Fitting a nanobody to the HMA domain-containing protein of Cuscuta sect. Cleistogrammica

This site poses a problem of mixed chemistry. Its strands carry acidic, basic and hydrophobic side chains, so a binder must cover nonpolar surface without burying a charge that has no partner. The target is an HMA domain-containing protein from Cuscuta sect. Cleistogrammica, possibly a single domain of it. All structures and binding outcomes here are computed, not measured.

Target sequence: MSNHEVCGMEMRINLDCPACCKKMDRILLRMKEIEKRKIDGKNNMVVVCGRFDYAEVAIKIRKKMRRRVEILDVQMFTAQPE

Starting nanobody: QVQLQESGGGLVQAGDSLRLSCAASGRTSSINSMGWFRQAPGKEREFVAGIYWNSGGTHYADFVKGRFTISRDNVKNTVYLQMNSLKPEDTAVYYCAAHKSFYLIRSPEDVDYWGQGTQVTVSS

Predicted complex (target, then binder):
């Protein structure tokens, strides 16, 4: 675990309605460790970026959304991505 | 400040394979994902495949159905699209794309840099 490295994580999660996307956005906004987010409901995809333990973030999202979260990709950046 | 150069397009018959290449030059350290899009006459440009530069994680459009493979060569700053079992409906101009965002390139709106395109024509 590296608190000074920037982590990006792509997750698949069912976002089959606009209300689900809004709920996801509110959840991610309240998580201070998440510095950037992309929610793509059309593709059932959420990508988060920030300084965090990715497993802990995935668990929090699963609990708050009450839906399965599948981790599709994790990457570490040496420089802040856009 | 990033240039993308595609190569490998051409005319082939249905069932054939073709390998596209896209070499990136310039300030390539800012690129976080690359991908391929295609545009058939009279249609909108559509996503084909994408790859995260750092992890190598990939995503494919549903129509690919395992026929295409995206890959990268970090030494050459090059991405490839291996296209197998080509069909006439794969005929299009194929575009290399890159962006600087932290998520995978999937939509034309996400693209920061486009290549000039390479024609792939698949005859029956």
């Amino acid at each position: 675990m590296s608190n000074h490295e920037v982590c990006g994580m792509e997750m698949r999660i069912n976002l089959d309605c606009p209300a689900c996307c809004k709920k996801m956005d509110r959840i991610l906004l309240r998580m201070k460790e998440i510095e950037k987010r992309k929610i793509d409901g059309k593709n059932n995809m959420v990508v988060v970026c920030g300084r965090f333990d990715y497993a802990e973030v995935a668990i929090k999202i699963r609990k708050k959304m009450r839906r399965r979260v599948e981790i599709l990709d994790v990457q570490m950046f040496t420089a802040q991505p856009e | 400040q990033v240039q993308l150069q595609e190569s490998g397009g051409g005319l082939v018959q249905a069932g054939d394979s073709l390998r596209l290449s896209c070499a990136a030059s310039g300030r390539t350290s800012s690129i976080n994902s690359m991908g391929w899009f295609r545009q058939a006459p009279g249609k909108e440009r559509e996503f084909v495949a994408g790859i995260y530069w750092n992890s190598g994680g990939t995503h494919y459009a549903d129509f690919v159905k395992g026929r295409f493979t995206i890959s990268r060569d970090n030494v050459k700053n090059t991405v490839y699209l291996q296209m197998n079992s080509l069909k006439p409906e794969d005929t299009a101009v194929y575009y290399c794309a890159a962006h600087k965002s932290f998520y995978l390139i999937r939509s034309p709106e996400d693209v920061d840099y486009w290549g000039q395109g390479t024609q792939v024509t698949v005859s029956s």

Numbering runs sequentially along each chain and follows no antibody scheme. Mutations are always in the binder. Each variant is compared with the template, the best design so far, which at first is the starting nanobody.

Problem. What is the verdict on F102N with R106N, both in CDR3?

Solution. Strongly detrimental, by prediction. The binder's F102 packs against the target's K36, R37, K38, V47, V48, C49, F77 and P81, while R106 forms a salt bridge with target E10. Asparagine supplies neither a large nonpolar face nor a charge, and the variant has no reliable pose. Either loss could be responsible.

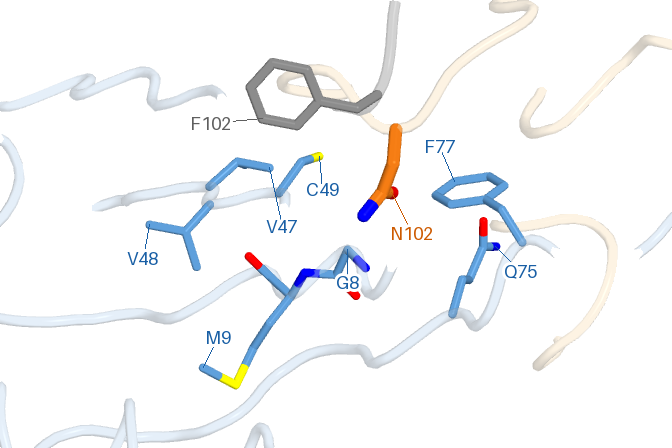
F102N near target V47, C49 and F77, with the old side chain gray, the new one orange and target residues blue. The close-ups each come from a single predicted structure, whose polar contacts are dashed; some don't hold up in repeat predictions, and the text doesn't count them.

Problem. Is S101V with Y103D an upgrade?

Solution. No, it is a large predicted downgrade. In CDR3, S101 only grazes target E82, whereas Y103 lies against target K38 and V47. Aspartate might pair with a lysine, but it cannot cover a valine as a ring does. That is a plausible cost, although the pose is uncertain and S101V may contribute.

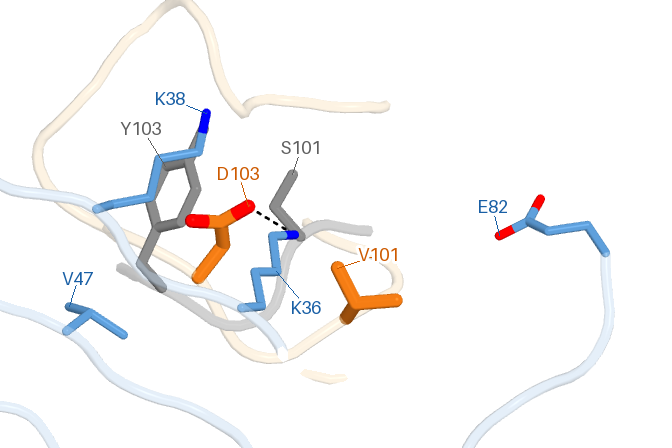
Y103D and S101V with target K36, K38, V47 and E82.

Problem. How would S55R with K100S change engagement with the target?

Solution. Predicted engagement weakens greatly. S55 in CDR2 hydrogen-bonds to target D73, and K100 in CDR3 holds target E82 through packing, a salt bridge and a backbone hydrogen bond. Serine at 100 gives up the charge, and arginine may be too long for position 55. No convincing complex emerges to tell these effects apart.

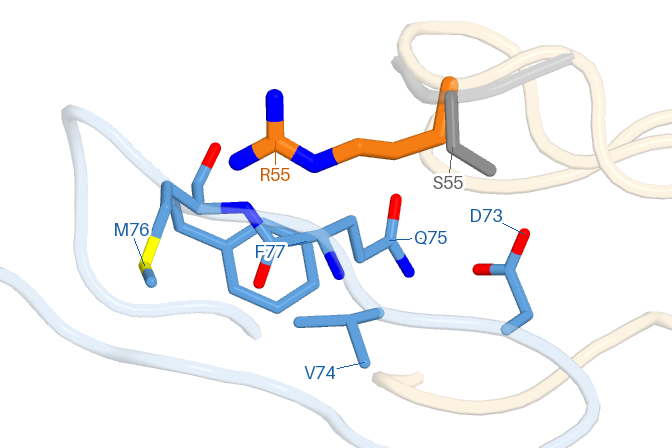
S55R, laid onto the earlier design's pose, beside target D73, Q75 and F77.

Problem. Would D110Y make a stronger or weaker binder?

Solution. A much weaker one is predicted, with no dependable pose. D110 in CDR3 only brushes target K38, so direct contacts explain little. The acid may offer longer-range attraction to that lysine or help shape its own loop.

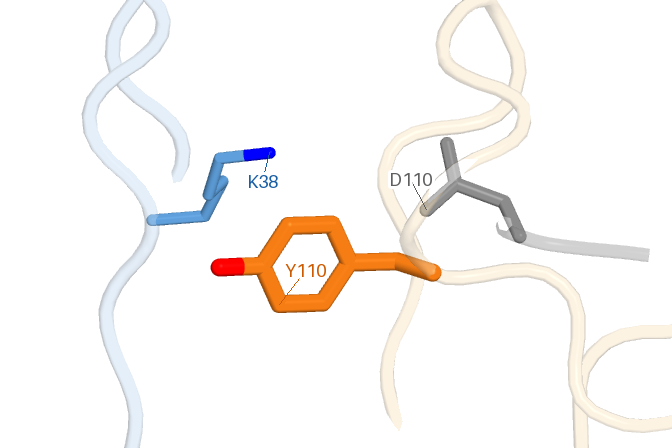
D110Y beside target K38.

Problem. May I ask whether F102L with L104E loosens the binder's hold?

Solution. Yes, the modelled hold is greatly reduced, and the binder's placement becomes uncertain. Leucine keeps position 102 hydrophobic but lacks the broad, flat ring. L104, also in CDR3, lightly touches target E10, so glutamate there could bring two acids together. Either mutation may be at fault.

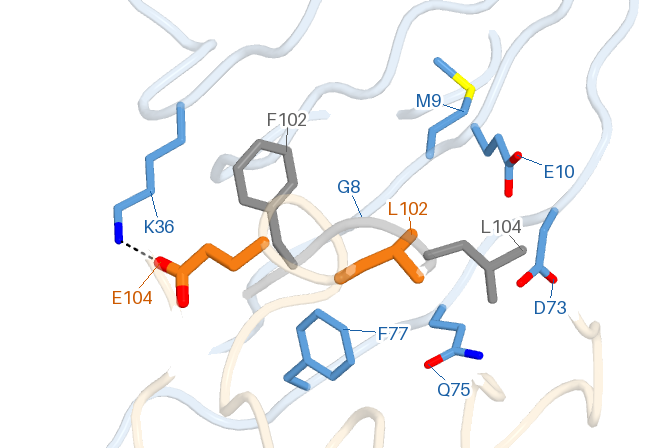
F102L and L104E with target E10, K36 and F77.

Problem. What is the verdict on N54L with K100R?

Solution. The prediction is strongly detrimental. N54 in CDR2 rests against target Q75, and leucine removes its polar amide. Arginine preserves the charge that K100 offers target E82 but changes its reach and shape. Without a trustworthy pose, neither mutation can be singled out.

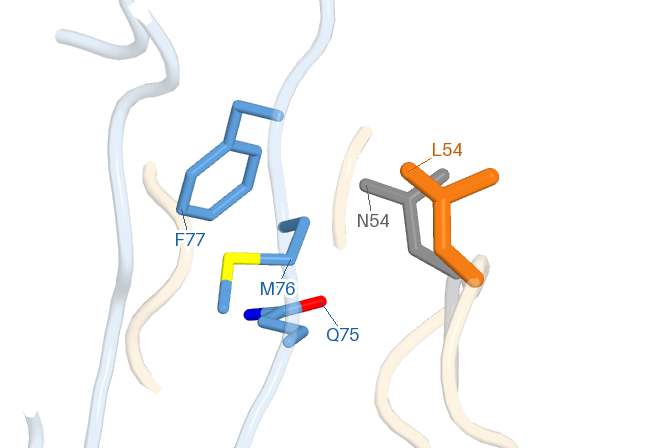
N54L, laid onto the earlier design's pose, near target Q75, M76 and F77.

Problem. Is R106V an upgrade?

Solution. No, it is a steep predicted downgrade that leaves no clear binding mode. Valine cannot replace the salt bridge to target E10. Together with the earlier variant containing R106N, this suggests that the position needs a long, positive side chain.

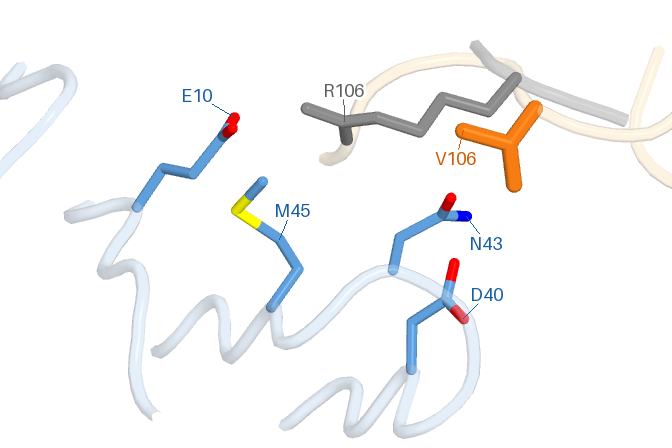
R106V, laid onto the earlier design's pose, with target E10, D40, N43 and M45.

Problem. How would N54D with G57R change engagement?

Solution. It weakens sharply in the model, which settles on no reliable pose. In CDR2, N54 touches target Q75 and G57 just reaches target D73. The mutations add an acid near that aspartate and put a bulky residue in place of a flexible glycine, and either could disturb the fit.

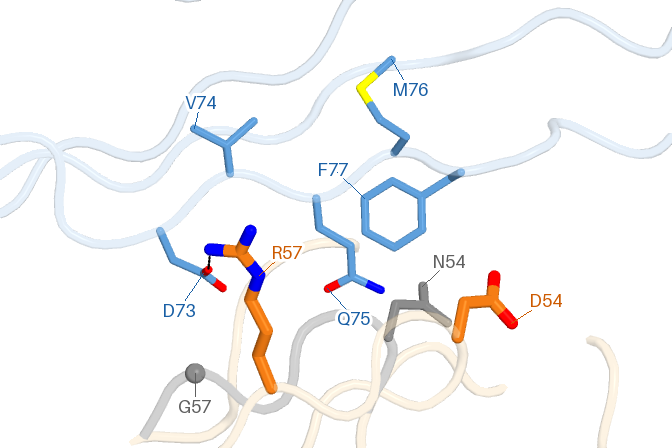
G57R and N54D with target D73, Q75 and F77.

Problem. Would F102V give a stronger or weaker binder?

Solution. Far weaker, by prediction, and without a credible pose. This mutation isolates position 102. Valine is probably too short to span the target surface from K36 across V47 and C49 to F77, so hydrophobicity alone seems insufficient.

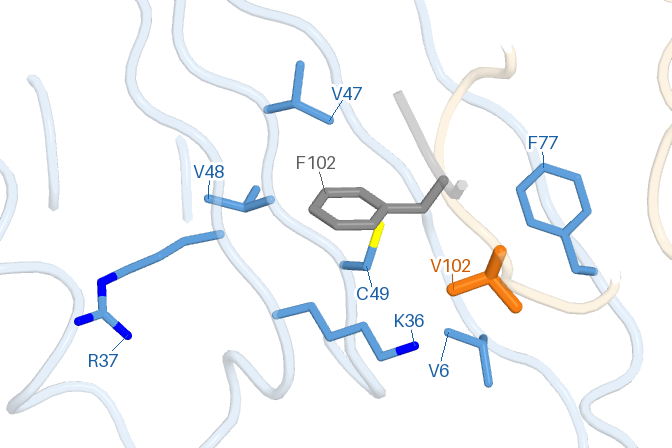
F102V among target K36, V47, C49 and F77.

Problem. Does N54I reduce the binder's hold?

Solution. Yes, the predicted hold falls greatly and the pose is unresolved. Isoleucine offers target Q75 a branched hydrocarbon in place of an amide. Since variants with leucine and aspartate also fare poorly, position 54 may favor a neutral polar group or the loop shape that asparagine allows.

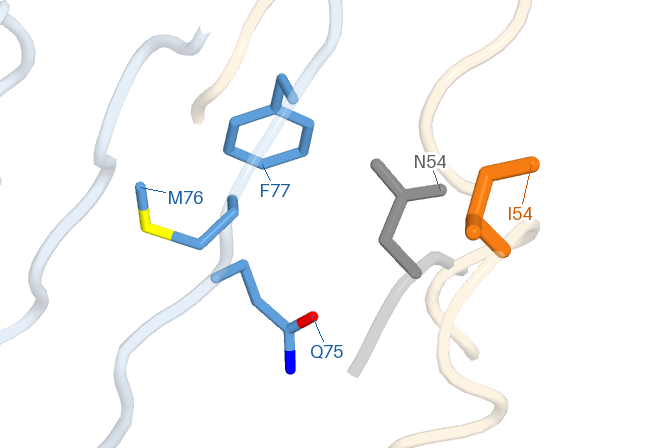
N54I near target Q75, M76 and F77.

Problem. What is the verdict on N32T with L104I?

Solution. Beneficial, by prediction. In CDR1, T32 keeps the asparagine's packing on target F77 and also reaches P81, perhaps because its methyl group suits these nonpolar rings. I104 makes no persistent target contact, where leucine grazed E10. Elsewhere, the binder's N54 gains a hydrogen bond to the backbone of target M76, and its H59 packs against target E10. The credit cannot be divided, and both mutations enter the template.

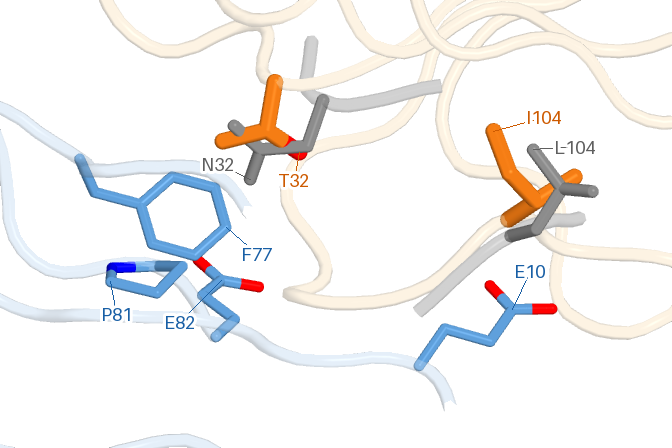
N32T and L104I with target E10, F77 and P81.

Problem. Is S101R an upgrade?

Solution. Yes, a large predicted upgrade. Serine only skims target P81 and E82, whereas arginine packs against E82. Its charge may suit that acidic chain end, though no salt bridge appears between them. The binder's R106 switches from target E10 to a salt bridge with D40 and a hydrogen bond with N43, and its Y52 now packs on target E10. The N54 bond to target M76 and the packing of S55 on target Q75 are lost. The gain may therefore reflect a wider resettling of the interface. S101R joins the template.

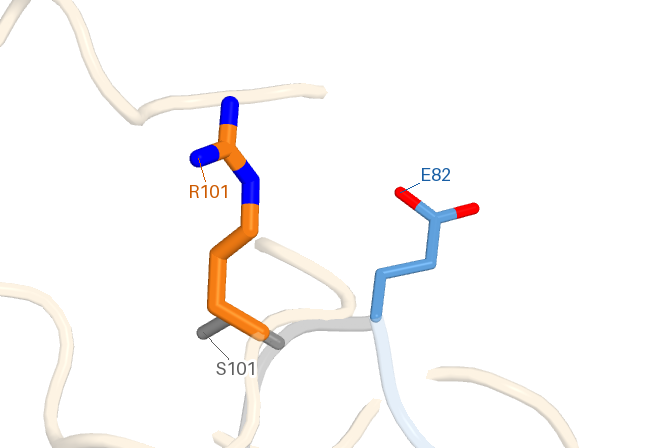
S101R beside target E82.

Problem. How would S55G with I104A change engagement?

Solution. Computed engagement weakens greatly. Glycine loses the serine's hydrogen bond to target D73, although the backbone of binder G57 picks one up, and A104 only grazes target E10. R106 returns from target D40 to E10, while H59 and R101 lose their packing on target E10 and E82. Trimming these side chains seems to undo the template's arrangement, but their separate roles are unknown.

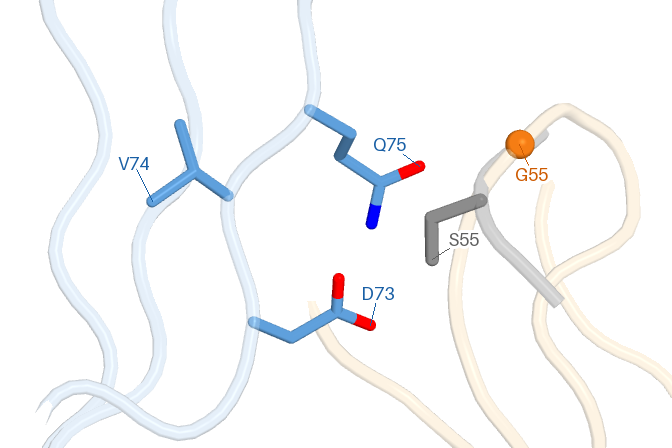
S55G near target D73, V74 and Q75.

Problem. Would G57D give a stronger or weaker binder?

Solution. Much weaker, the model predicts. Glycine barely meets target D73, but aspartate puts a like charge beside it. D57 and S55 gain hydrogen bonds to target Q75, yet the binder's Y52 loses its contacts with target E10 and D73 and picks up F77. Repulsion may add to a more general difficulty in fitting a side chain at 57.

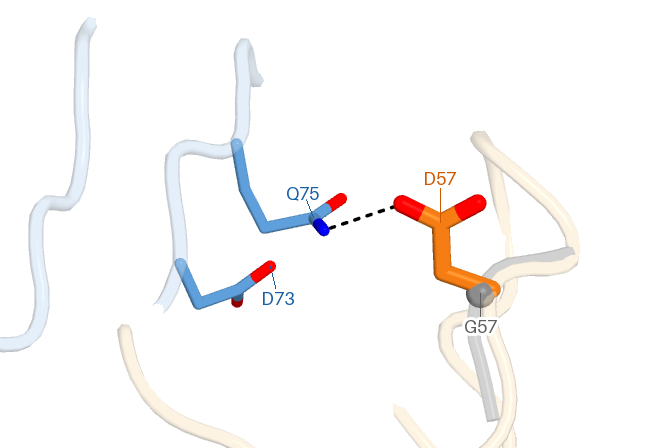
G57D with target D73 and Q75, the old binder laid onto the new pose.

Problem. Might G57N with F102W loosen the hold?

Solution. Yes, the expected hold drops sharply. N57 packs against target D73 and hydrogen-bonds to it, but S55 trades its own D73 bond for one to Q75. Tryptophan retains much of the phenylalanine's packing while losing target K38, F77 and the backbone bond to E82. T32 also leaves target F77. The larger ring may seat differently, though G57N could equally drive the loss.

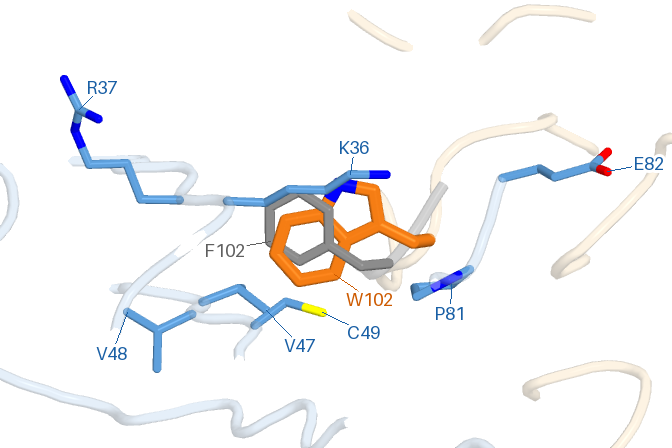
F102W with target K36, R37, V47, C49, P81 and E82.

Problem. What is the verdict on I104E?

Solution. It is predicted to be strongly detrimental, with no settled pose. I104 has no steady target contact, so lost packing at the interface is no explanation. An acid near target E10 may be repelled, or the loop may need a bulky hydrophobic residue here. The latter would also fit the variant containing I104A.

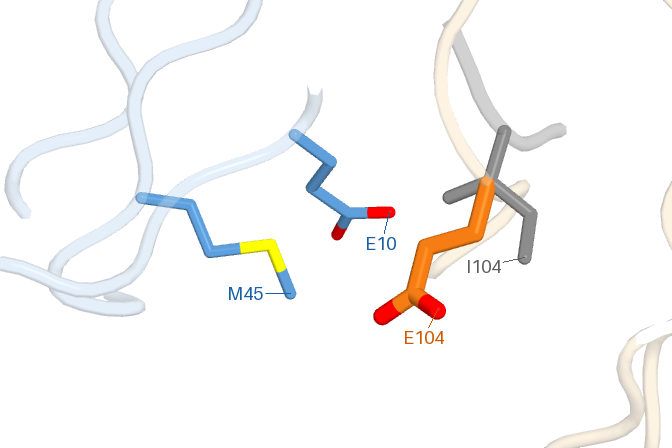
I104E near target E10 and M45.

Problem. Is G57R with F102Y an upgrade?

Solution. No, it is a large predicted downgrade. Tyrosine keeps the phenylalanine's packing except on target V48 and adds hydrogen bonds to the backbone of target R37 and K38. R57 packs on target L72 and D73 but comes close to the like-charged R12. The binder's H59 loses its packing on target E10, and R106 loses target N43. Added hydrogen bonds do not rescue the pair, although F102Y alone remains untested.

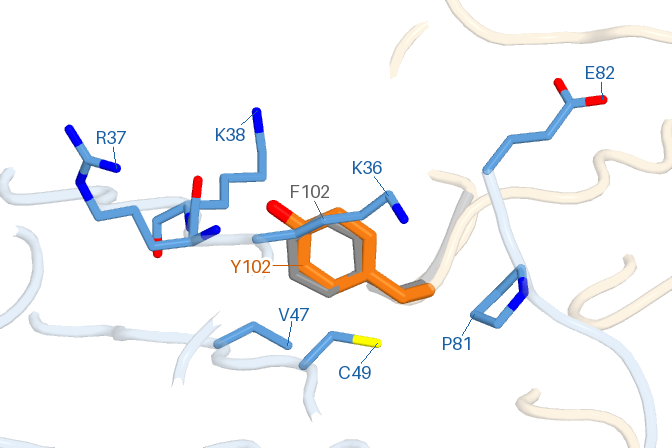
F102Y with target K36, R37, K38, V47, C49 and E82.

The best design carries N32T, S101R and L104I. Its modelled interface is confident, and it is predicted to bind far better than the starting nanobody.

Final sequence: QVQLQESGGGLVQAGDSLRLSCAASGRTSSITSMGWFRQAPGKEREFVAGIYWNSGGTHYADFVKGRFTISRDNVKNTVYLQMNSLKPEDTAVYYCAAHKRFYIIRSPEDVDYWGQGTQVTVSS

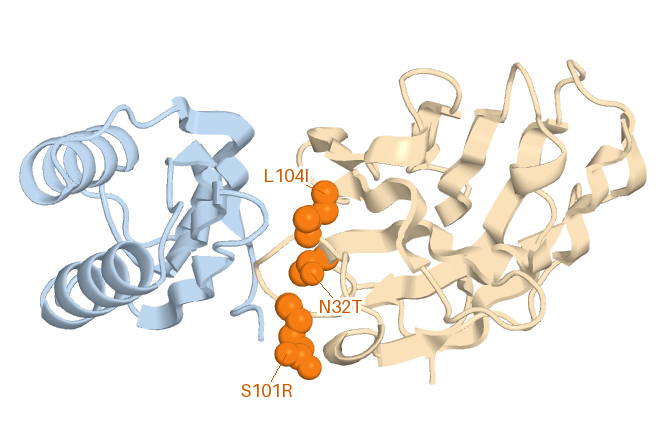
The final complex, with the target pale blue, the binder pale orange and side chains that differ from the start as orange spheres.

The predictions favor a binder with an aromatic center and polar partners around it. F102 covers the target's K36 to K38, V47 to C49, F77 and P81, supported by Y103 on target K38 and V47 and by T32 on target F77. Long basic side chains suit the target's acids, with K100 and R101 at E82 and R106 at D40 and neighboring N43. In CDR2, neutral hydrogen-bonding groups are favored, with Y52 and H59 meeting target E10 and S55 meeting target D73.

The predictions also favor keeping N54, G57 and D110, and a bulky hydrophobic residue at 104, despite their sparse target contacts. They argue against shrinking F102, removing the charge at 106, or placing acids at 57 and 104, near target D73 and E10.